# An antibody Fv against RelE, edit by edit

The target is the addiction module toxin RelE from Bacteria.

Target sequence: MKVIGKGVINEFKAKHADARSQVDSWLAEAEAAVWETPAGVKQRYGSASIINSNVVFNIKGNAYRLWVKINYKNGVVLIKKAGTHNEYMKWSIE

Starting antibody Fv (H: heavy chain, L: light chain, each numbered sequentially): VH: EVKLVESGGGLVKPGGSLKLSCAASGFTLSRYTMSWIRQTPEKRLEWVATIKPLGDEKYYPDSVKGRFTISKDNARNTLYLQMSSLRSGDTALYYCTRLGEDPHSMDVWGQGTTVTVSS VL: DVLMTQTPLSLPVSLGDQASISCRSSQSLIYGDGDDDLEWYLQKPGQSPKLLIYKASNRVSGVPDRFSGSGSGTDFTLKISRVEAEDLGVYYCFQINGSTLTFGSGTKLEIK

The two are predicted to dock like this:
Amino acid sequence: MKVIGKGVINEFKAKHADARSQVDSWLAEAEAAVWETPAGVKQRYGSASIINSNVVFNIKGNAYRLWVKINYKNGVVLIKKAGTHNEYMKWSIE
Amino acid sequence: EVKLVESGGGLVKPGGSLKLSCAASGFTLSRYTMSWIRQTPEKRLEWVATIKPLGDEKYYPDSVKGRFTISKDNARNTLYLQMSSLRSGDTALYYCTRLGEDPHSMDVWGQGTTVTVSS
Amino acid sequence: DVLMTQTPLSLPVSLGDQASISCRSSQSLIYGDGDDDLEWYLQKPGQSPKLLIYKASNRVSGVPDRFSGSGSGTDFTLKISRVEAEDLGVYYCFQINGSTLTFGSGTKLEIK
């Protein structure tokens, strides 16, 4: 997949050094992946929450959340937000 | 205008069941984290249930876990609370709430609907 | 679980007085980058609660500047510099910890 909006996770990693390894692993996997459907994402990331184009990944168990939009036809992942679980409770997802 | 309207409260016997509804208008319910908060006769505010926008994440305090179920119907823009095995301690005014966009928490509340659990 | 303790439970005042309400949590409310995730709500008589203060010290748009929040970690204060009749009601502190939502016991601000 082509991942855009990496500035979001770069800022997140600067704030949360304990999440850096898992975010870097997620990014490497996402860039190498060919996710054609939500089922493909769910197969690798069983705890991911998915509705339409929106996907919310767990990072470092339940400590952090990563919200992306995925265009499955064009193979694009747009990073929207990354934050703590408390911040995630207050995101509006479209 | 953004608005939440609760309904379905009433008098119920211990061990009984009741389903509350919360109609949302002026916004798309499926975009927001939604919660039920209750206010006891002693004026304490107690969290009861939360549902995340994606619908597959639901959270409850231990006091109601296994007895209460939060749900939503996105097509009807409506939130629900199914209550079962009701106890006298569940007597309260039940509010439907929207968690606002970050950094704000509950920015919209309904007027509440009263549930009385009595013999 | 996080316990939220408010003092006093009742605060009688004269109009124009300063009021001060305390909230203490059983554990730190600093999450992420060091922001205190503490909120204050006011419930006026016959109304639903309304958010006044978020992240310990930030006023919601439209809240008068006579309201100020302060504190960090476990100890928080809400001050009203000059109490008006419209400020009367019950004040609650509030926090989120993971998926758990917790309110303080409430402080009733009332006329002496």
């Amino acid at each position: 997949m082509k991942v855009i909006g990496k500035g979001v996770i770069n800022e997140f990693k600067a704030k949360h050094a304990d999440a850096r390894s898992q975010v870097d692993s997620w990014l490497a996997e996402a860039e190498a992946a060919v996710w054609e459907t939500p089922a493909g994402v769910k197969q690798r990331y069983g705890s991911a929450s998915i509705i339409n184009s929106n996907v919310v990944f767990n990072i470092k168990g339940n400590a952090y959340r990563l919200w992306v939009k995925i265009n499955y036809k064009n193979g694009v992942v747009l990073i929207k937000k990354a934050g703590t679980h408390n911040e995630y409770m207050k995101w509006s997802i479209e | 205008e953004v608005k939440l309207v609760e309904s379905g409260g009433g008098l119920v016997k211990p061990g009984g069941s009741l389903k509350l509804s919360c109609a949302a208008s002026g916004f798309t319910l499926s975009r927001y984290t939604m919660s039920w908060i209750r206010q006891t006769p002693e004026k304490r505010l107690e969290w009861v249930a939360t549902i995340k926008p994606l619908g597959d994440e639901k959270y409850y305090p231990d006091s109601v876990k296994g007895r209460f179920t939060i749900s939503k119907d996105n097509a009807r823009n409506t939130l629900y609370l199914q209550m079962s095995s009701l106890r006298s301690g569940d007597t309260a005014l039940y509010y439907c709430t929207r968690l606002g966009e970050d950094p704000h928490s509950m920015d919209v509340w309904g007027q509440g609907t009263t549930v009385t659990v009595s013999s | 679980d996080v316990l939220m303790t408010q003092t006093p439970l009742s605060l009688p005042v004269s109009l124009g007085d300063q009021a001060s309400i305390s909230c203490r949590s059983s554990q730190s409310l600093i999450y992420g980058d060091g922001d205190d995730d503490l909120e204050w709500y006011l419930q006026k008589p016959g109304q639903s609660p309304k958010l006044l203060i978020y992240k310990a010290s930030n006023r919601v748009s439209g809240v008068p500047d006579r309201f100020s929040g302060s504190g960090s970690g476990t100890d928080f204060t809400l001050k009203i510099s000059r109490v008006e009749a419209e400020d009367l009601g019950v004040y609650y502190c509030f926090q989120i910890n993971g998926s758990t939502l917790t309110f303080g016991s409430g402080t009733k601000l009332e006329i002496k």

Every structure and every binding effect described here is computed from predicted structures; none has been measured.

## Trial 1: H:S105K and L:Y31S

As long as H:S105K and L:Y31S are included, the binder is predicted to underperform the incumbent, here the starting design, by a wide margin. In the incumbent, H:Ser105 in CDR-H3 only grazes the target's Lys90, while L:Tyr31 in CDR-L1 packs against Asn86. With both edits in place, the model no longer settles on a reliable placement, so no new contacts can be read. A likely factor is charge, since H:Lys105 brings a positive group near the positive Lys90, but the loss of the tyrosine ring could matter too, and the pair can't be separated. The incumbent stays.

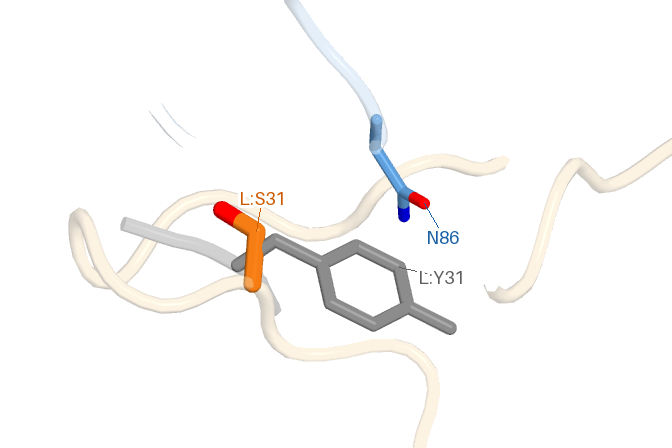
Close-up of H:S105K's partner edit L:Y31S, with the old side chain in gray, the new one in orange and the target's Asn86 in blue. In every panel, a dashed line is a polar contact in that particular model; only those that persist from model to model count as bonds in the text.

## Trial 2: L:E39I

The L:E39I variant is predicted to lose a great deal of affinity for the target. L:Glu39 sits in CDR-L1, where it has a slight contact with the target's Lys90. Isoleucine in its place leaves the model without a dependable pose. The probable reason is that a negative side chain suits the neighborhood of a lysine and a greasy one does not. The incumbent is unchanged.

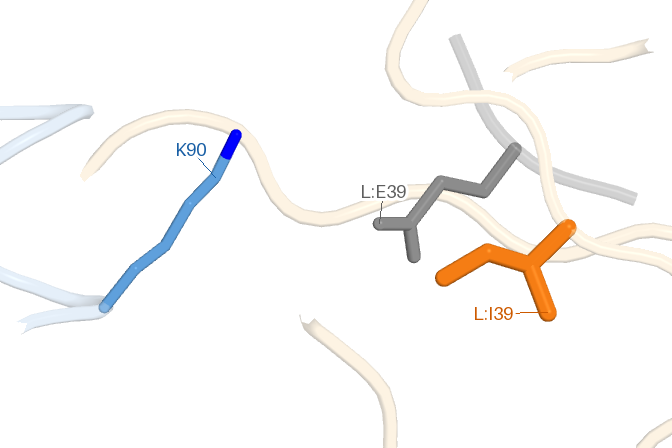
Close-up of L:E39I beside the target's Lys90.

## Trial 3: H:D102N and H:S105E

In this model, H:D102N and H:S105E together appear to leave the binder worse at binding the target. Both positions are in CDR-H3 and face Lys90: H:Asp102 through a backbone-to-backbone hydrogen bond, H:Ser105 through a fleeting touch. The variant's pose is too uncertain to show what replaces them. One edit removes a negative charge and the other adds one, so simple charge counting offers no explanation, and neither edit can be blamed alone. The incumbent carries on.

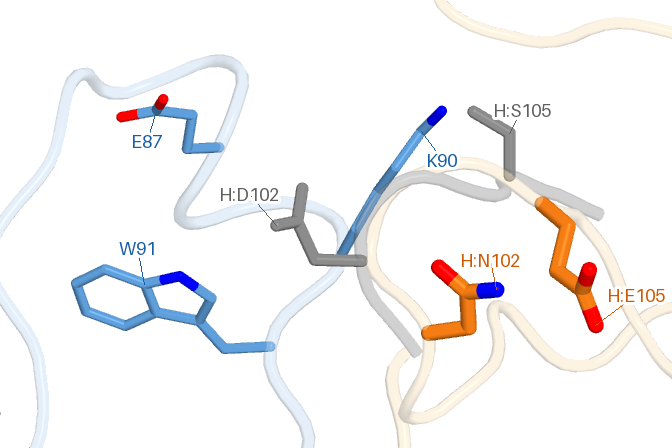
Close-up of H:D102N and H:S105E with the target's Glu87, Lys90 and Trp91.

## Trial 4: H:P103D

With H:P103D, the predicted affinity of the binder for the target stays about where it was. H:Pro103, in CDR-H3, makes a hydrogen bond to Lys90 through its own backbone. H:Asp103 merely brushes that lysine, and the neighboring backbone-to-backbone bond from H:Asp102 to Lys90 disappears as well. Perhaps the attraction between a new negative charge and Lys90 makes up for the lost hydrogen bonds. With no gain predicted, the edit is not carried forward.

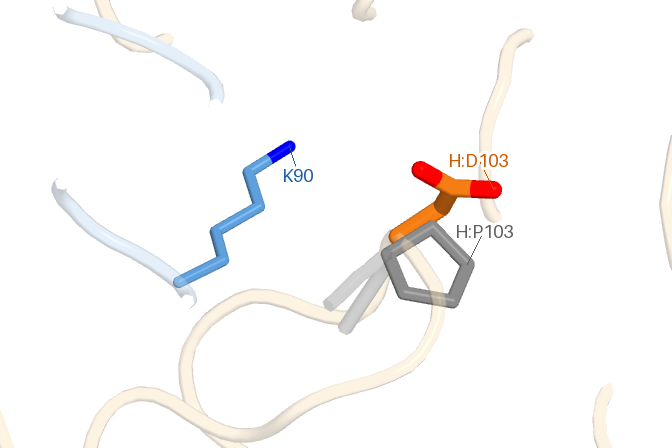
Close-up of H:P103D next to the target's Lys90.

## Trial 5: H:L99H

As long as H:L99H is included, the binder is expected to underperform the incumbent. H:Leu99 lies in CDR-H3 and packs against the target's Met89, one nonpolar side chain against another. With histidine there, the model can't place the binder with confidence. Histidine is more polar, which probably makes it a poorer partner for methionine. The leucine is kept.

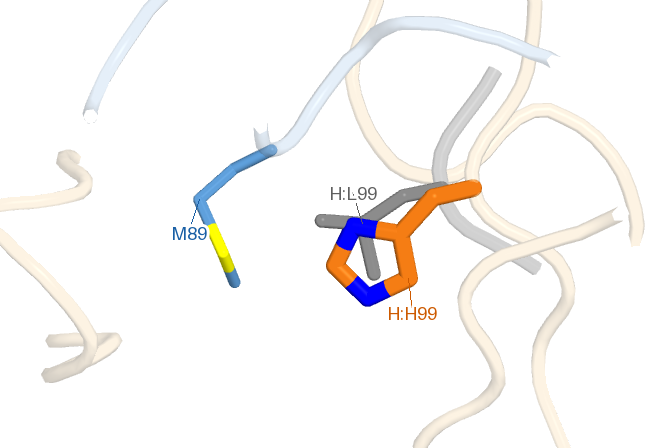
Close-up of H:L99H at the target's Met89.

## Trial 6: L:E39D

The L:E39D variant is predicted to lose affinity for the target. This is the CDR-L1 position from the isoleucine trial, with its light contact to Lys90. Aspartate keeps the negative charge but is one carbon shorter, and again no trustworthy pose emerges. The predicted loss is plain, though smaller than with isoleucine. Taken together, the two results suggest that both charge and reach count here. Glutamate remains in the incumbent.

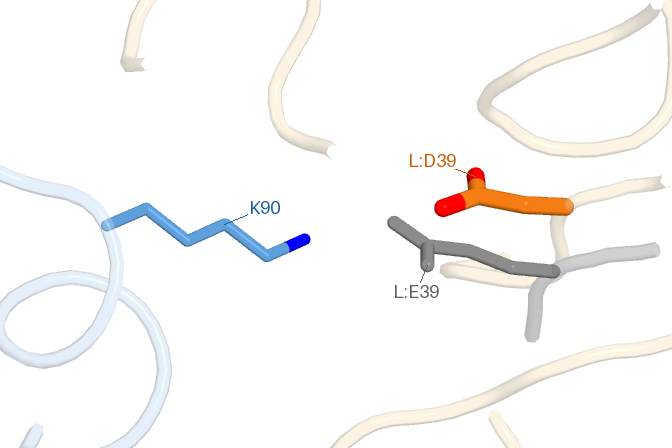
Close-up of L:E39D beside the target's Lys90.

## Trial 7: H:G100L

In this model, H:G100L appears to leave the binder far worse at binding the target. H:Gly100 is in CDR-H3 and barely meets Lys90. Leucine adds a sizable side chain where there was none, and the predicted placement becomes unreliable. The likeliest reason is size: the loop may have no room for the extra bulk. The glycine stays.

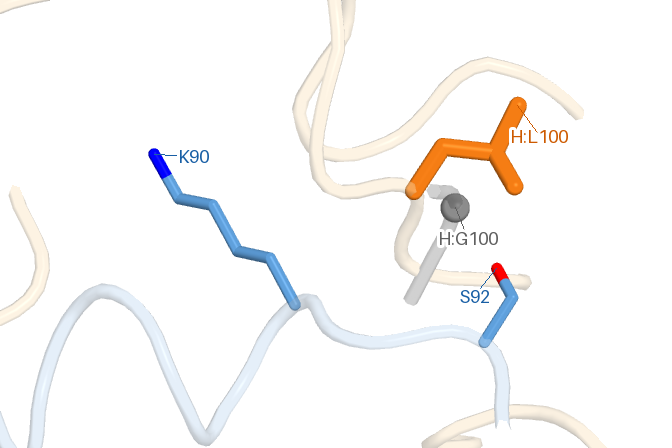
Close-up of H:G100L with the target's Lys90 and Ser92.

## Trial 8: H:T50V

With H:T50V, the computed affinity of the binder for the target stays about where it was. H:Thr50, in CDR-H2, has a marginal contact with Met89, and H:Val50 packs against it more fully. Valine is close to threonine in size but less polar, so the better packing is reasonable, yet it seems too small a change to matter. The incumbent keeps threonine.

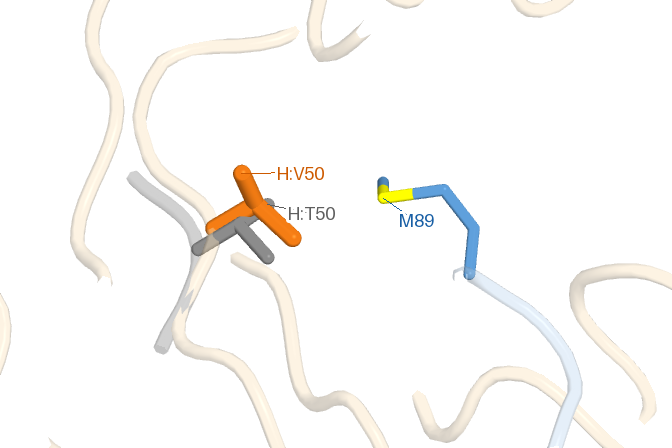
Close-up of H:T50V at the target's Met89.

## Trial 9: H:K52M and L:S99N

As long as H:K52M and L:S99N are included, the binder is predicted to outbind the incumbent by a wide margin. H:Lys52, in CDR-H2, packs on Tyr88 and Met89, and its side chain hydrogen-bonds to their backbones. H:Met52 gives up those bonds but keeps the packing. In CDR-L3, L:Ser99 hardly reaches His85 and Met89, whereas L:Asn99 packs on His85 and hydrogen-bonds to it. A hydrogen bond from H:Glu101 to Ser92 is lost along the way. Methionine's nonpolar side chain probably suits Met89, but the two edits arrive together and their shares are unknown. Both are carried forward in the new incumbent.

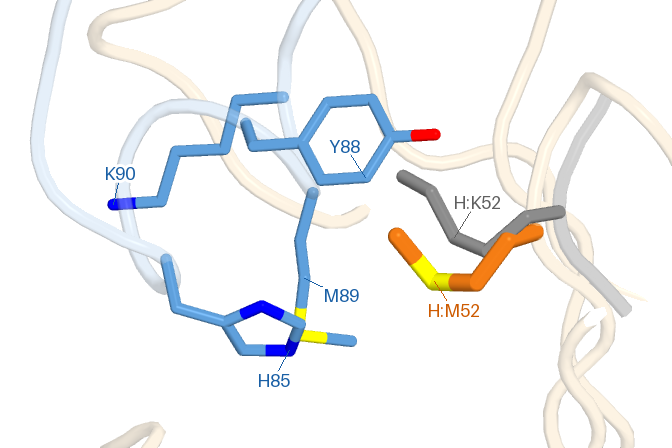
Close-up of H:K52M with the target's His85, Tyr88, Met89 and Lys90.

## Trial 10: H:L54F

The H:L54F variant is predicted to gain affinity for the target. In the incumbent, H:Leu54 of CDR-H2 packs on Ser49, Ile50 and Ile51. H:Phe54 holds all three and extends to Asn54, Val56 and Ile93. The larger aromatic ring likely covers more of this mostly nonpolar patch, enough to outweigh the loss of packing by H:Asp56 on Ser49 and by L:Tyr31 on Asn86. Phenylalanine joins the incumbent.

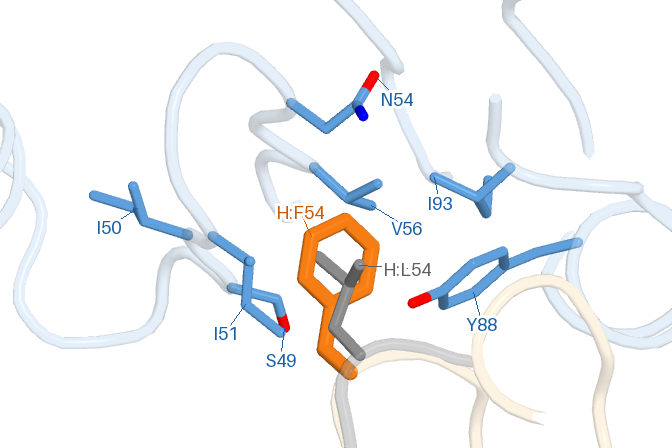
Close-up of H:L54F with the target's Ser49, Ile50, Ile51, Asn54, Val56, Tyr88 and Ile93.

## Trial 11: H:R31S and H:F54L

In this model, H:R31S and H:F54L together appear to leave the binder worse at binding the target. H:Arg31, in CDR-H1, forms a salt bridge with Glu94, packs on Ile93 and Glu94, and shares a backbone-to-backbone hydrogen bond with Ile93. H:Ser31 retains that last bond and adds one from its side chain to the backbone of Ile93, but the salt bridge is gone. H:Leu54 no longer packs on Asn54 or Val56. Since the previous trial isolates the benefit of phenylalanine over leucine, undoing it probably accounts for some of the loss; what serine costs remains open. Neither edit is kept.

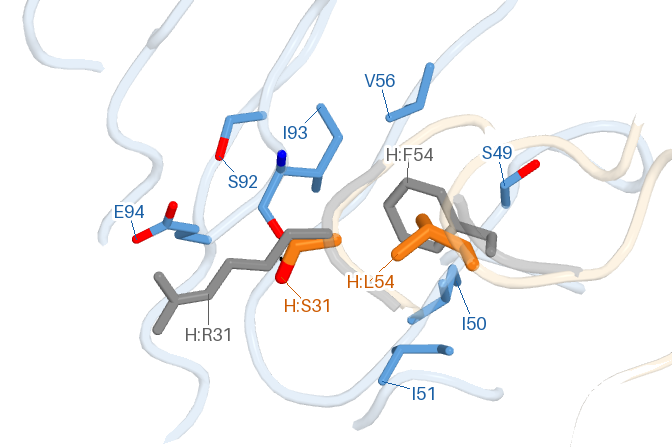
Close-up of H:F54L and H:R31S with the target's Ser49, Ile50, Ile51, Val56, Ser92, Ile93 and Glu94.

## Trial 12: H:R31A and H:E57Y

With H:R31A and H:E57Y, the predicted affinity of the binder for the target falls sharply. H:Ala31 keeps only the backbone-to-backbone bond with Ile93, losing the salt bridge to Glu94. In CDR-H2, H:Glu57 forms a salt bridge with the target's Arg65, while H:Tyr57 makes just passing contact with Ser47, Ser49 and Asn58. Two pairs of opposite charges vanish at once, which is a plausible cause, though the trial can't say which matters more. The incumbent retains both original residues.

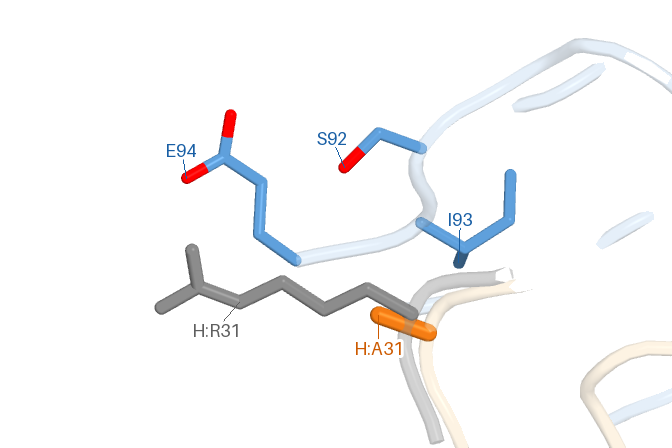
Close-up of H:R31A with the target's Ser92, Ile93 and Glu94.

## Trial 13: L:L101R

As long as L:L101R is included, the binder is predicted to underperform the incumbent by a wide margin. L:Leu101, in CDR-L3, has only a faint contact with Met89. Arginine leaves the model with no firm placement. A long, charged side chain is probably a poor match for a nonpolar neighbor such as methionine. Leucine stays.

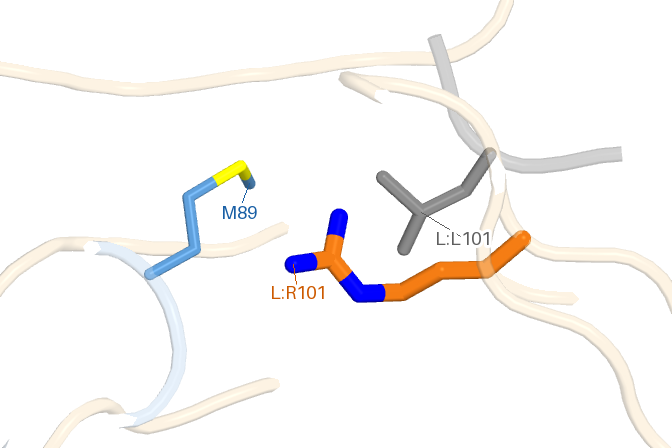
Close-up of L:L101R at the target's Met89.

## Trial 14: H:P53W

The H:P53W variant is predicted to lose a great deal of affinity for the target. H:Pro53, in CDR-H2, packs on Tyr88 and Ile93. H:Trp53 touches far more: Trp67, Tyr88, Trp91, Ser92 and Ile93, with a side-chain hydrogen bond to the backbone of Tyr88. Yet H:Thr33 stops packing on Met89, and H:Asp56 loses its hydrogen bond to Ser49. The bulky ring may gain its own contacts at its neighbors' expense, though the contacts alone don't account for so large a drop. Proline is kept.

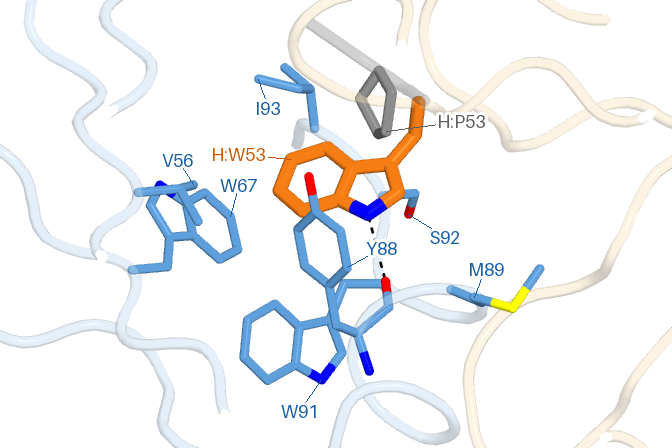
Close-up of H:P53W with the target's Val56, Trp67, Tyr88, Met89, Trp91, Ser92 and Ile93.

## Trial 15: L:G34D

In this model, L:G34D appears to leave the binder better at binding the target. L:Gly34, in CDR-L1, has no lasting contact with the target. L:Asp34 forms a salt bridge with Lys15, although it also sits near Glu87, which shares its negative charge. Elsewhere, H:Met52 and H:Tyr59 now pack on His85, while the hydrogen bonds from L:Asn99 to His85 and from L:Asp37 to Asn86 are lost. The new attraction to Lys15 is the simplest explanation for the gain. Aspartate enters the incumbent.

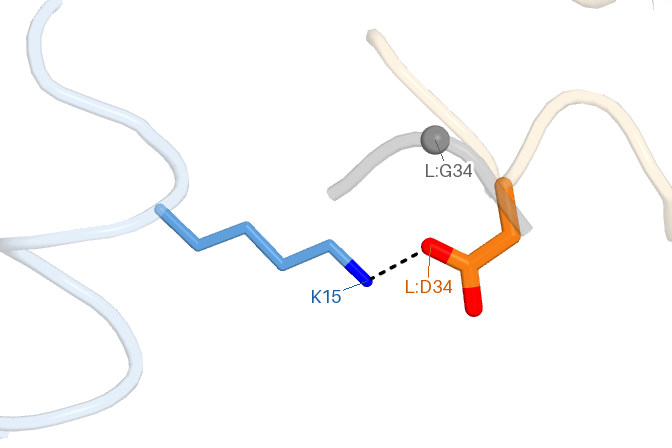
Close-up of L:G34D at the target's Lys15, with the old binder laid onto the new pose.

## The final design

The best design overall carries H:K52M, H:L54F, L:G34D and L:S99N, and is predicted to bind far better than the starting one.

Final antibody Fv: VH: EVKLVESGGGLVKPGGSLKLSCAASGFTLSRYTMSWIRQTPEKRLEWVATIMPFGDEKYYPDSVKGRFTISKDNARNTLYLQMSSLRSGDTALYYCTRLGEDPHSMDVWGQGTTVTVSS VL: DVLMTQTPLSLPVSLGDQASISCRSSQSLIYGDDDDDLEWYLQKPGQSPKLLIYKASNRVSGVPDRFSGSGSGTDFTLKISRVEAEDLGVYYCFQINGNTLTFGSGTKLEIK

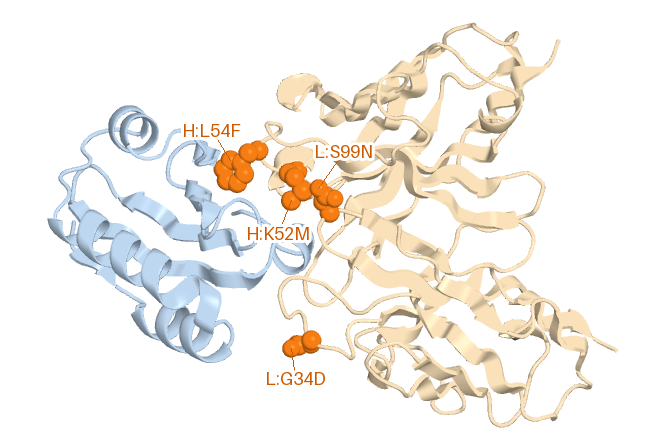
The whole final complex, with the target in pale blue, the binder in pale orange and the side chains that differ from the start as orange spheres.

## What RelE wants from a binder

The predictions favor a nonpolar center with matched charges around it. At the center, H:54 does best with a large aromatic side chain over Ser49, Ile50, Ile51, Asn54, Val56 and Ile93. Around Met89, leucine is preferred to histidine at H:99 and to arginine at L:101, and H:50 accepts threonine or valine equally. Methionine at H:52 looks favorable, but it shares its credit with asparagine at L:99, whose hydrogen bond to His85 is absent from the final model.

Around that center, the predictions favor acids facing the target's basic residues: aspartate at L:34 for Lys15, and glutamate, not the shorter aspartate, at L:39 near Lys90. Arginine at H:31 facing Glu94 and glutamate at H:57 facing Arg65 also look worth keeping, though each was changed only alongside another edit.

What to avoid is extra bulk at H:100 and H:53, where even a tryptophan rich in contacts is predicted to hurt. Position H:103 tolerates aspartate without benefit. Replacements at H:102, H:105 and L:31 coincide with predicted losses, but only in pairs, so those warnings remain tentative.